Interviewer: What surface of the target does the binder cover?

Designer: A patch of hydrophobic side chains, exposed backbone and acidic loop residues on a bacterial molybdopterin-guanine dinucleotide biosynthesis protein A like protein. All structures and binding changes here are computed predictions, not measurements.

Interviewer: The target sequence is: MLKDITSVQPLENYQLHLKFEDNQEGVVDISQLIEFTGIFAPLQDLTYFNQVKLNPEWGTIYWENGADLDPDVLYCIVTNQIISTYEKASFR

The starting binder, a nanobody, is: EVQLVESGGGLVQPGGSLRLSCAASGYTFGIYIMGWYRQAPGKGREFVAAILYSGTAGYADSVKGRFTISRDNSKNTVYLQMNSLRAEDTAVYYCAAISVSYSISDYWGQGTQVTVSS

This is the structural model for those sequences.
Amino acid sequence: MLKDITSVQPLENYQLHLKFEDNQEGVVDISQLIEFTGIFAPLQDLTYFNQVKLNPEWGTIYWENGADLDPDVLYCIVTNQIISTYEKASFR
Amino acid sequence: EVQLVESGGGLVQPGGSLRLSCAASGYTFGIYIMGWYRQAPGKGREFVAAILYSGTAGYADSVKGRFTISRDNSKNTVYLQMNSLRAEDTAVYYCAAISVSYSISDYWGQGTQVTVSS
Repeated sequence: MLKDITSVQPLENYQLHLKFEDNQEGVVDISQLIEFTGIFAPLQDLTYFNQVKLNPEWGTIYWENGADLDPDVLYCIVTNQIISTYEKASFR
Repeated sequence: EVQLVESGGGLVQPGGSLRLSCAASGYTFGIYIMGWYRQAPGKGREFVAAILYSGTAGYADSVKGRFTISRDNSKNTVYLQMNSLRAEDTAVYYCAAISVSYSISDYWGQGTQVTVSS
């Protein structure tokens, strides 16, 4: 189930407020999802983290260095759902 | 490239227990949600359990209270403790690494057989 992100707003301490195309919304603490290594290492700097961008064509969020996050993963976290990745893996 | 190898499957009586392991290599654990899925003969692959980097776990309704997922980030290993096993738990169990990034691939193990039979 693919859900486009329609808005992203950085809050304090690695939190993002997200709104999705189905009007679900919520806050995700990105530091709970990832280790700040590799392409994500610059995100540990909150000034850089807060420069997150929305790609409205793909409904995804990303940073200028190419780091991105999967909107289906974020949607499941915001809605407190267990990720059903079997169908996701079948389409990837 | 990530490689996932499951182990710990086997034949067990109803009511028994098994512990599955999934050893991961070639990767960093911190960008994957780790999960277990299963597939019985003639059926589709179904979700069993998943665990976030933070340790927060989720379970399919059919296994809640009987199965426990855990992860050891220092060993790059994920476990599925299966208690009170039933015949309907018979399946090939697959470990999965589900990327939190849209640009990074998900990975699947080859599976380990669990058979619950008298």

We number each chain sequentially, without an antibody scheme. What do the binder replacements S54M, G58T and S103G do together?

Designer: They are predicted to diminish binding relative to the start. In CDR2, Met54 keeps serine's contacts with target Gln32, and Thr58 has no lasting partner. In CDR3, Gly103 gives up hydrogen bonding to target Asp68. That loss is a plausible cause, though it is not isolated.

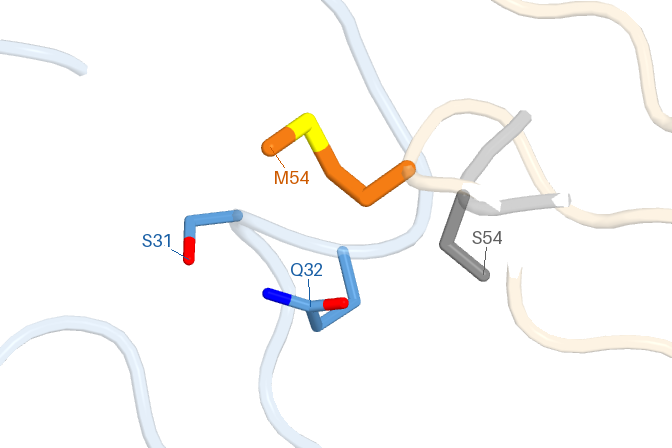
S54M beside target Ser31 and Gln32, with the old side chain gray, the new one orange and target residues blue. Throughout, dashed lines are the polar contacts of just the one model drawn; the text counts only contacts that most of the models share.

Interviewer: What about G30Y, G58R and Y102D on the starting design?

Designer: That design is far less likely to bind, by the model, and cannot be placed reliably. Originally, Gly30 in CDR1 bonds to the backbone of target Glu35, and Tyr102 in CDR3 rests against target Thr60 and Asp70. An aspartate there might repel Asp70, but any of the replacements could be responsible.

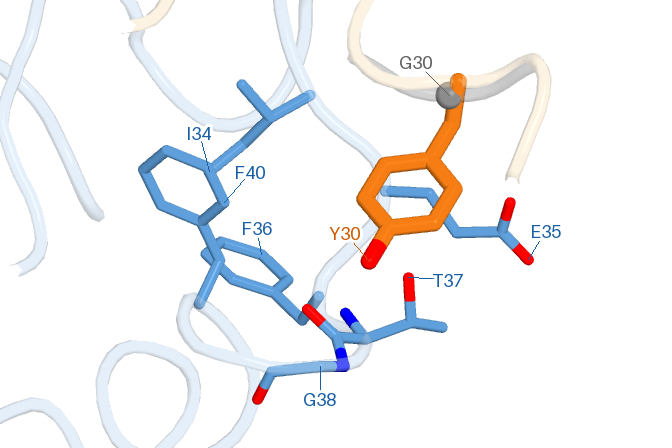
G30Y laid onto the earlier design's pose, near target Glu35, Thr37 and Phe40.

Interviewer: And I33L alone?

Designer: It is predicted to destabilize the complex. Ile33 in CDR1 nestles against target Val73 and Ile83, whereas leucine finds no steady contact, and binder Ser103 loses its backbone hydrogen bond to target Asp68. The side chains are equal in size, so branching probably matters.

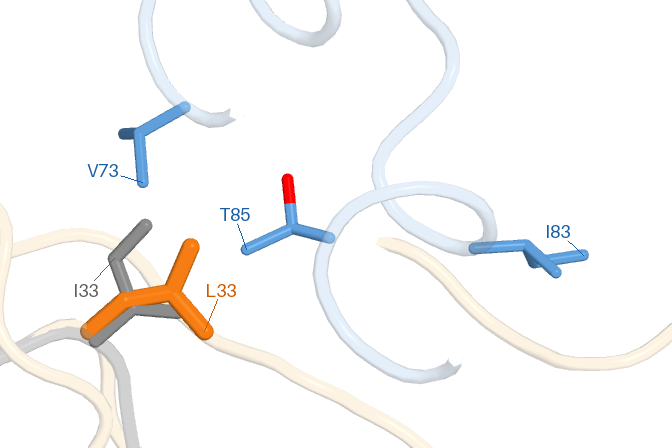
I33L with target Val73, Ile83 and Thr85.

Interviewer: How do I31L, S54N and V100L fare?

Designer: The model makes this design less likely to bind than the start. Binder Leu31 still meets target Phe40, but Leu100 in CDR3 trades target Ile34 and Leu69 for Leu33 and Val73. Binder Asn54 bonds differently to target Gln32, and binder Tyr53 leaves target Ile34. The rearranged packing may fit less well.

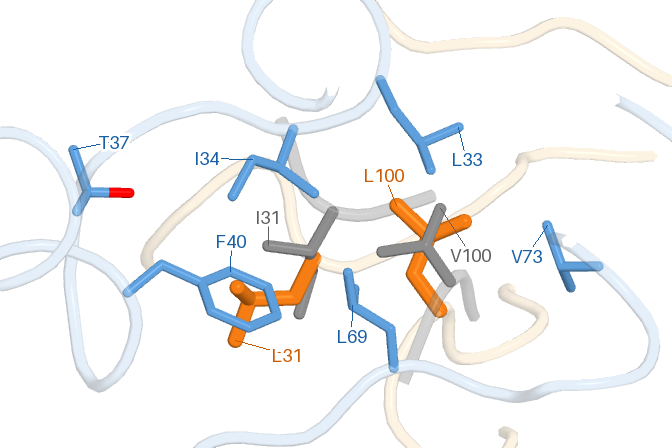
V100L and I31L among target Leu33, Ile34, Phe40, Leu69 and Val73.

Interviewer: What does L52I do?

Designer: It is predicted to boost binding, giving a new best design so far. Leu52 in CDR2 has no lasting contact, while isoleucine grazes target Gln32 and Leu33. Binder Ile98 also gains contact with target Tyr86. Branching nearer the backbone may help seat the loop.

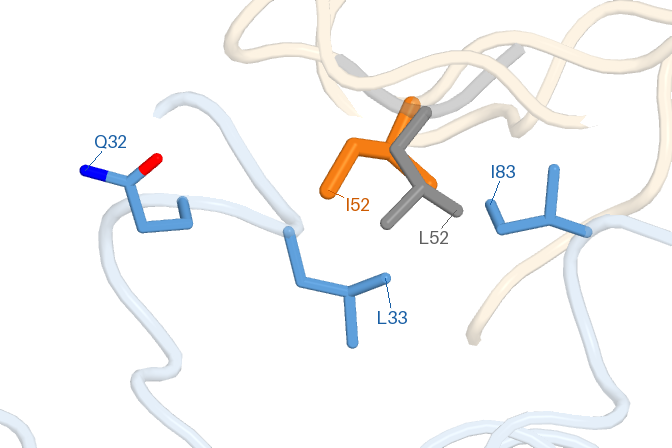
L52I near target Gln32, Leu33 and Ile83.

Interviewer: With Ile52 carried forward, what about G30L?

Designer: It is predicted to destabilize the complex greatly. Leucine touches target Glu35, but glycine's backbone hydrogen bond to that residue disappears, as does binder Ile31's contact with target Phe40. Glycine allows tight approaches and unusual backbone angles, and CDR1 may need either.

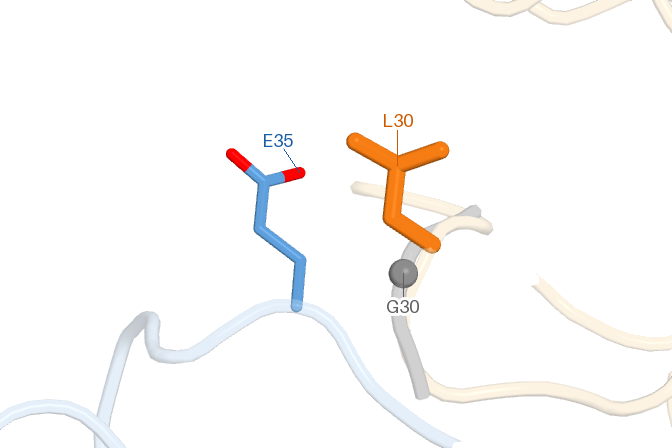
G30L beside target Glu35.

Interviewer: What happens with T28V, G58R and Y102F?

Designer: By the model, this design is much less likely to bind than the best design so far, and its placement is uncertain. Beforehand, binder Thr28 and Gly58 only brush the target, while Tyr102 engages target Asp68 and Asp70. G58R also appeared in the earlier design that could not be placed, which makes it a suspect without proving anything.

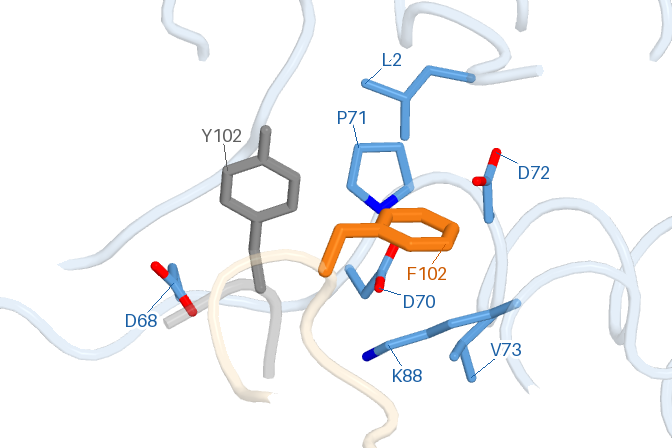
Y102F laid onto the earlier design's pose, near target Asp68, Asp70 and Pro71.

Interviewer: And G30I, S54Q and S101H?

Designer: They are predicted to diminish binding sharply. With no trustworthy pose, the new contacts are unknown. The original Gly30, Ser54 and Ser101 hydrogen-bond to target Glu35, Gln32 and Asp68 respectively, so larger side chains may crowd these close approaches.

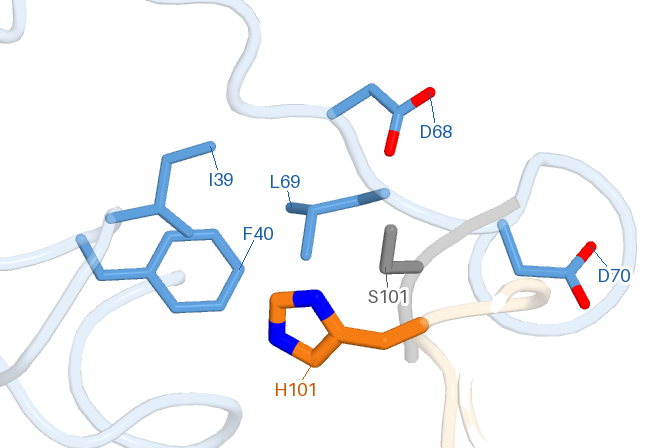
S101H with target Phe40, Asp68, Leu69 and Asp70.

Interviewer: What does I52Q give?

Designer: A design less likely to bind, by the model, so Ile52 stays. Glutamine skims target Ile77 instead of Gln32 and Leu33. Framework Tyr37 gains hydrogen bonding to target Thr85, but binder Val100 leaves target Ile34 and Leu69, and binder Ile98 leaves target Tyr86. The lost hydrophobic packing seems to outweigh the gains.

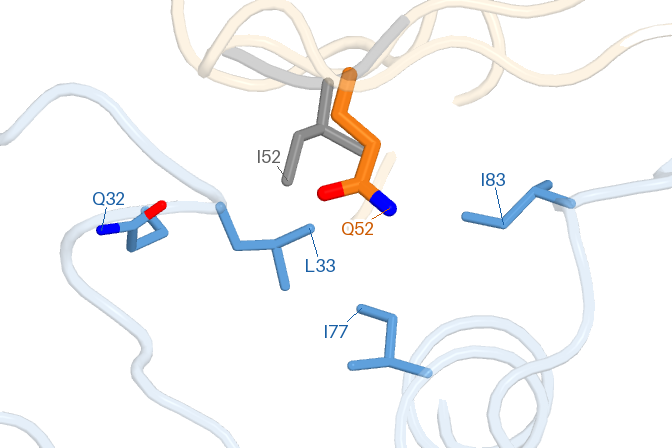
I52Q near target Gln32, Leu33, Ile77 and Ile83.

Interviewer: How about T28Q?

Designer: This replacement is predicted to stabilize the complex, and it is kept. Threonine in CDR1 scarcely reaches target Thr37, while the longer glutamine hydrogen-bonds to its backbone. Binder Ile52 also settles against target Leu33, although binder Ser103 loses its backbone bond to target Asp68. The extra reach probably helps.

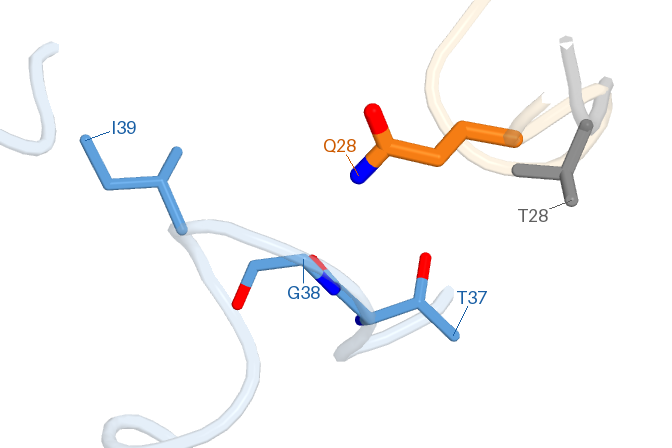
T28Q beside target Thr37, Gly38 and Ile39.

Interviewer: On that design, what does S101D do?

Designer: It is predicted to diminish binding severely. Binder Ser101 hydrogen-bonds to target Asp68. Aspartate touches target Phe40 but puts a negative charge beside Asp68, so repulsion is the likely problem. Its neighbours lose contacts too: Tyr102 its backbone bond to target Asp68, and Val100 its hold on target Phe40 and Leu69.

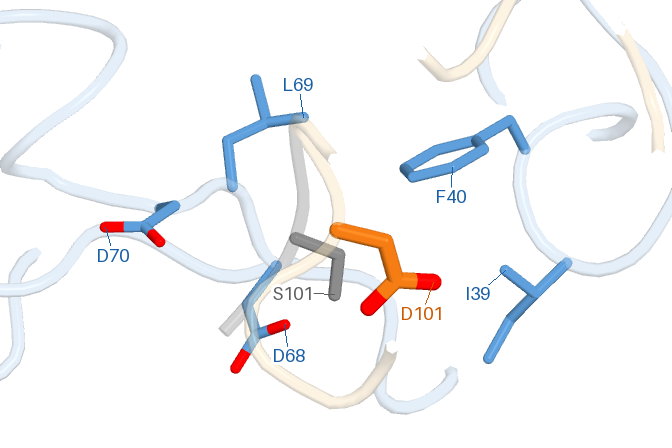
S101D with target Phe40, Asp68 and Asp70.

Interviewer: And G30Y by itself?

Designer: The design becomes far less likely to bind, by the model. Tyrosine spreads over target Glu35, Thr37 and Phe40, but the backbone bond to Glu35 goes, and binder Ile52 parts from target Leu33. Covering more surface apparently cannot make up for losing glycine's geometry.

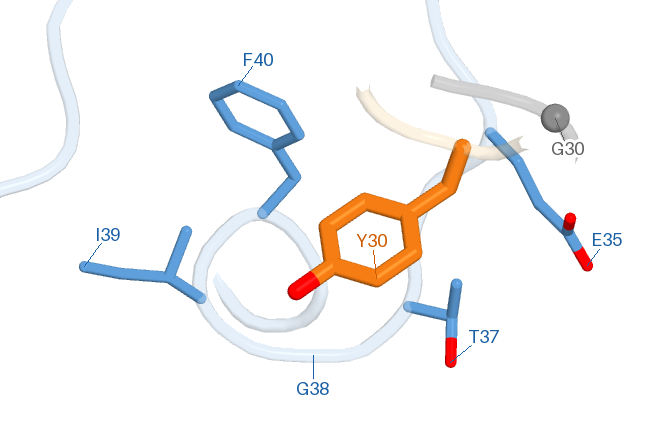
G30Y near target Glu35, Thr37 and Phe40.

Interviewer: What about I31T, S54G and Y102R?

Designer: Together they are predicted to boost binding, and this becomes the best design so far. Binder Arg102 keeps the backbone bond to target Asp68, forms a salt bridge with target Asp70 and lies against target Thr60 and Pro71. Binder Thr31 retains target Phe40 but not Ile34. Binder Gly54 keeps its backbone pairing with target Gln32, and neighbouring Tyr53 gains one with target Leu33. A positive charge suits this acidic loop, but the credit cannot be assigned to arginine alone.

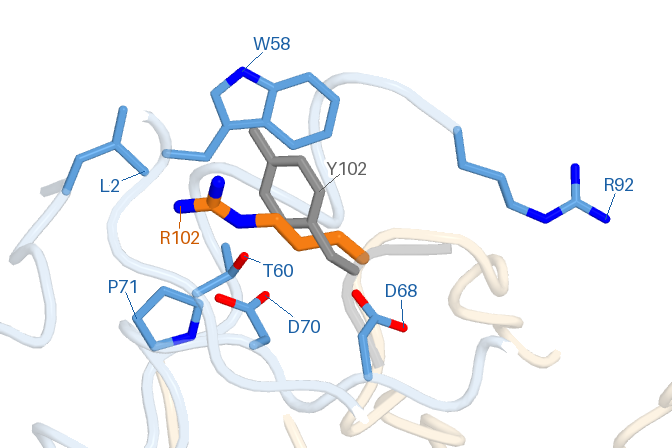
Y102R among target Thr60, Asp68, Asp70 and Pro71.

Interviewer: From there, what does G54A do?

Designer: Predicted binding is essentially unchanged, so Gly54 stays. Alanine preserves the backbone hydrogen bond with target Gln32 and adds some packing against it. This suggests the backbone interaction matters more here than a methyl group.

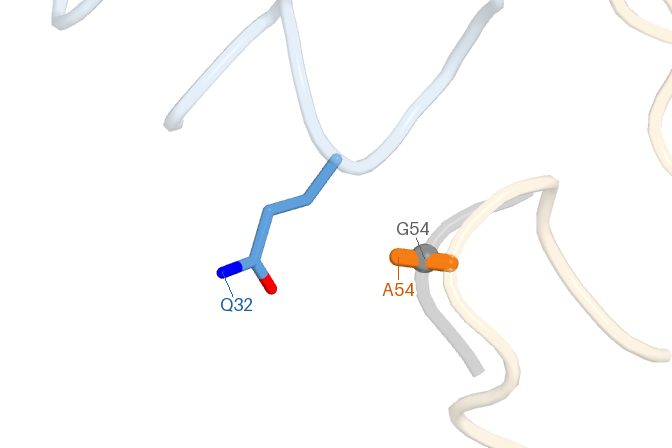
G54A beside target Gln32.

Interviewer: And G54A combined with G30L and Y53W?

Designer: That set is predicted to destabilize the complex strongly. Binder Leu30 again lacks the backbone bond to target Glu35. Binder Trp53 still covers target Ile34 and Glu35 but loses the backbone pairing with target Leu33. Given the single replacements, G30L is the likeliest cause, while tryptophan's own effect is unresolved.

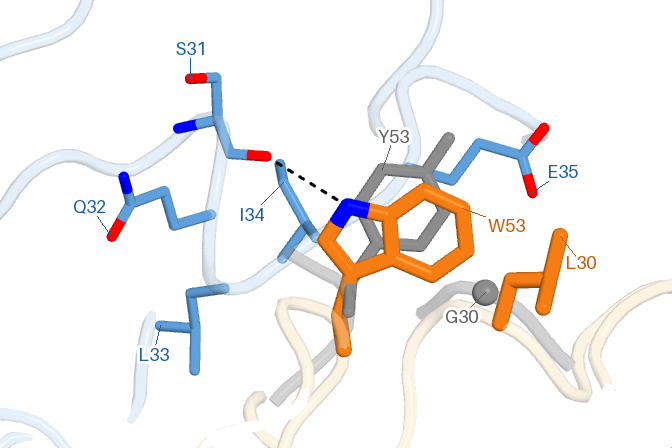
Y53W and G30L along target Gln32, Leu33, Ile34 and Glu35.

Interviewer: What happens with G30S?

Designer: It is predicted to diminish binding greatly. Serine keeps the backbone bond to target Glu35 and even adds hydrogen bonding there, so losing that bond cannot be the whole explanation at this position. Elsewhere, binder Thr31 leaves target Phe40, and binder Tyr53 and Arg102 lose backbone bonds to target Leu33 and Asp68. I infer that even a small side chain disturbs how the loops sit.

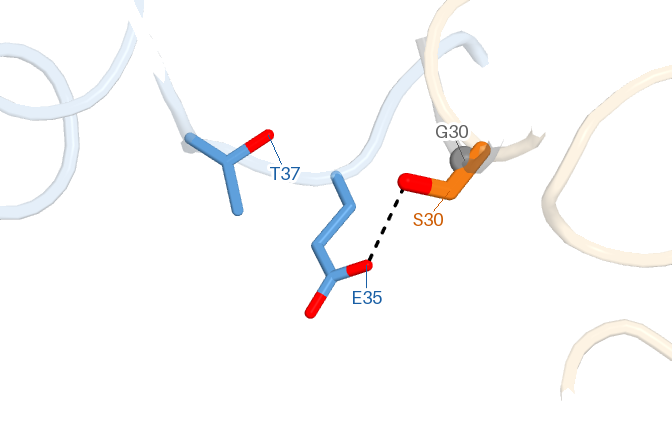
G30S with target Glu35 and Thr37.

Interviewer: How do G30P, Y53D and I98V fare?

Designer: By the model, the design is much less likely to bind, and the binder shifts. Its Pro30, which has no amide hydrogen, lacks the backbone bond to target Glu35. Its Asp53 only skims the stretch where tyrosine bonded to target Leu33 and covered Ile34 and Glu35. Binder Val98 reaches target Tyr86 and Ala89, apparently without compensating.

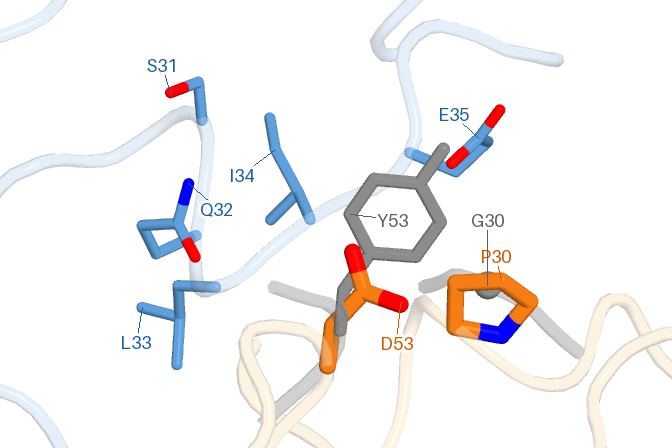
Y53D and G30P along target Ser31 through Glu35.

Interviewer: Which design is best overall?

Designer: The one carrying T28Q, I31T, L52I, S54G and Y102R. By the model, it is far more likely to bind than the start, and its interface is confidently predicted.

Its sequence is: EVQLVESGGGLVQPGGSLRLSCAASGYQFGTYIMGWYRQAPGKGREFVAAIIYGGTAGYADSVKGRFTISRDNSKNTVYLQMNSLRAEDTAVYYCAAISVSRSISDYWGQGTQVTVSS

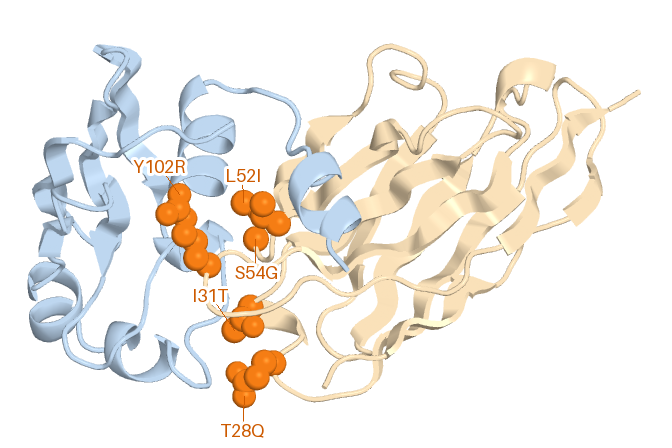
The whole final complex, with the target pale blue, the binder pale orange and side chains that differ from the start as orange spheres.

Interviewer: What does this target want from a binder?

Designer: The predictions favor backbone pairing, with binder Gly30, Tyr53 and Gly54 meeting target Glu35, Leu33 and Gln32. Position 54 accepts glycine or alanine about equally, but every design that replaces Gly30 fares far worse. Nearby, they favor glutamine at binder position 28, long enough to reach target Thr37.

For the hydrophobic surface around target Leu33, Ile34, Leu69 and Ile83, they favor side chains that branch near the backbone: binder Ile33, Ile52 and Val100, though valine is never varied alone. At target Asp68 and Asp70, they favor a small hydrogen-bonding residue at binder position 101 and, on the evidence of a combined change, arginine at 102. The binder choices they argue against are any side chain at 30, leucine at 33, glutamine at 52 and a negative charge at 101.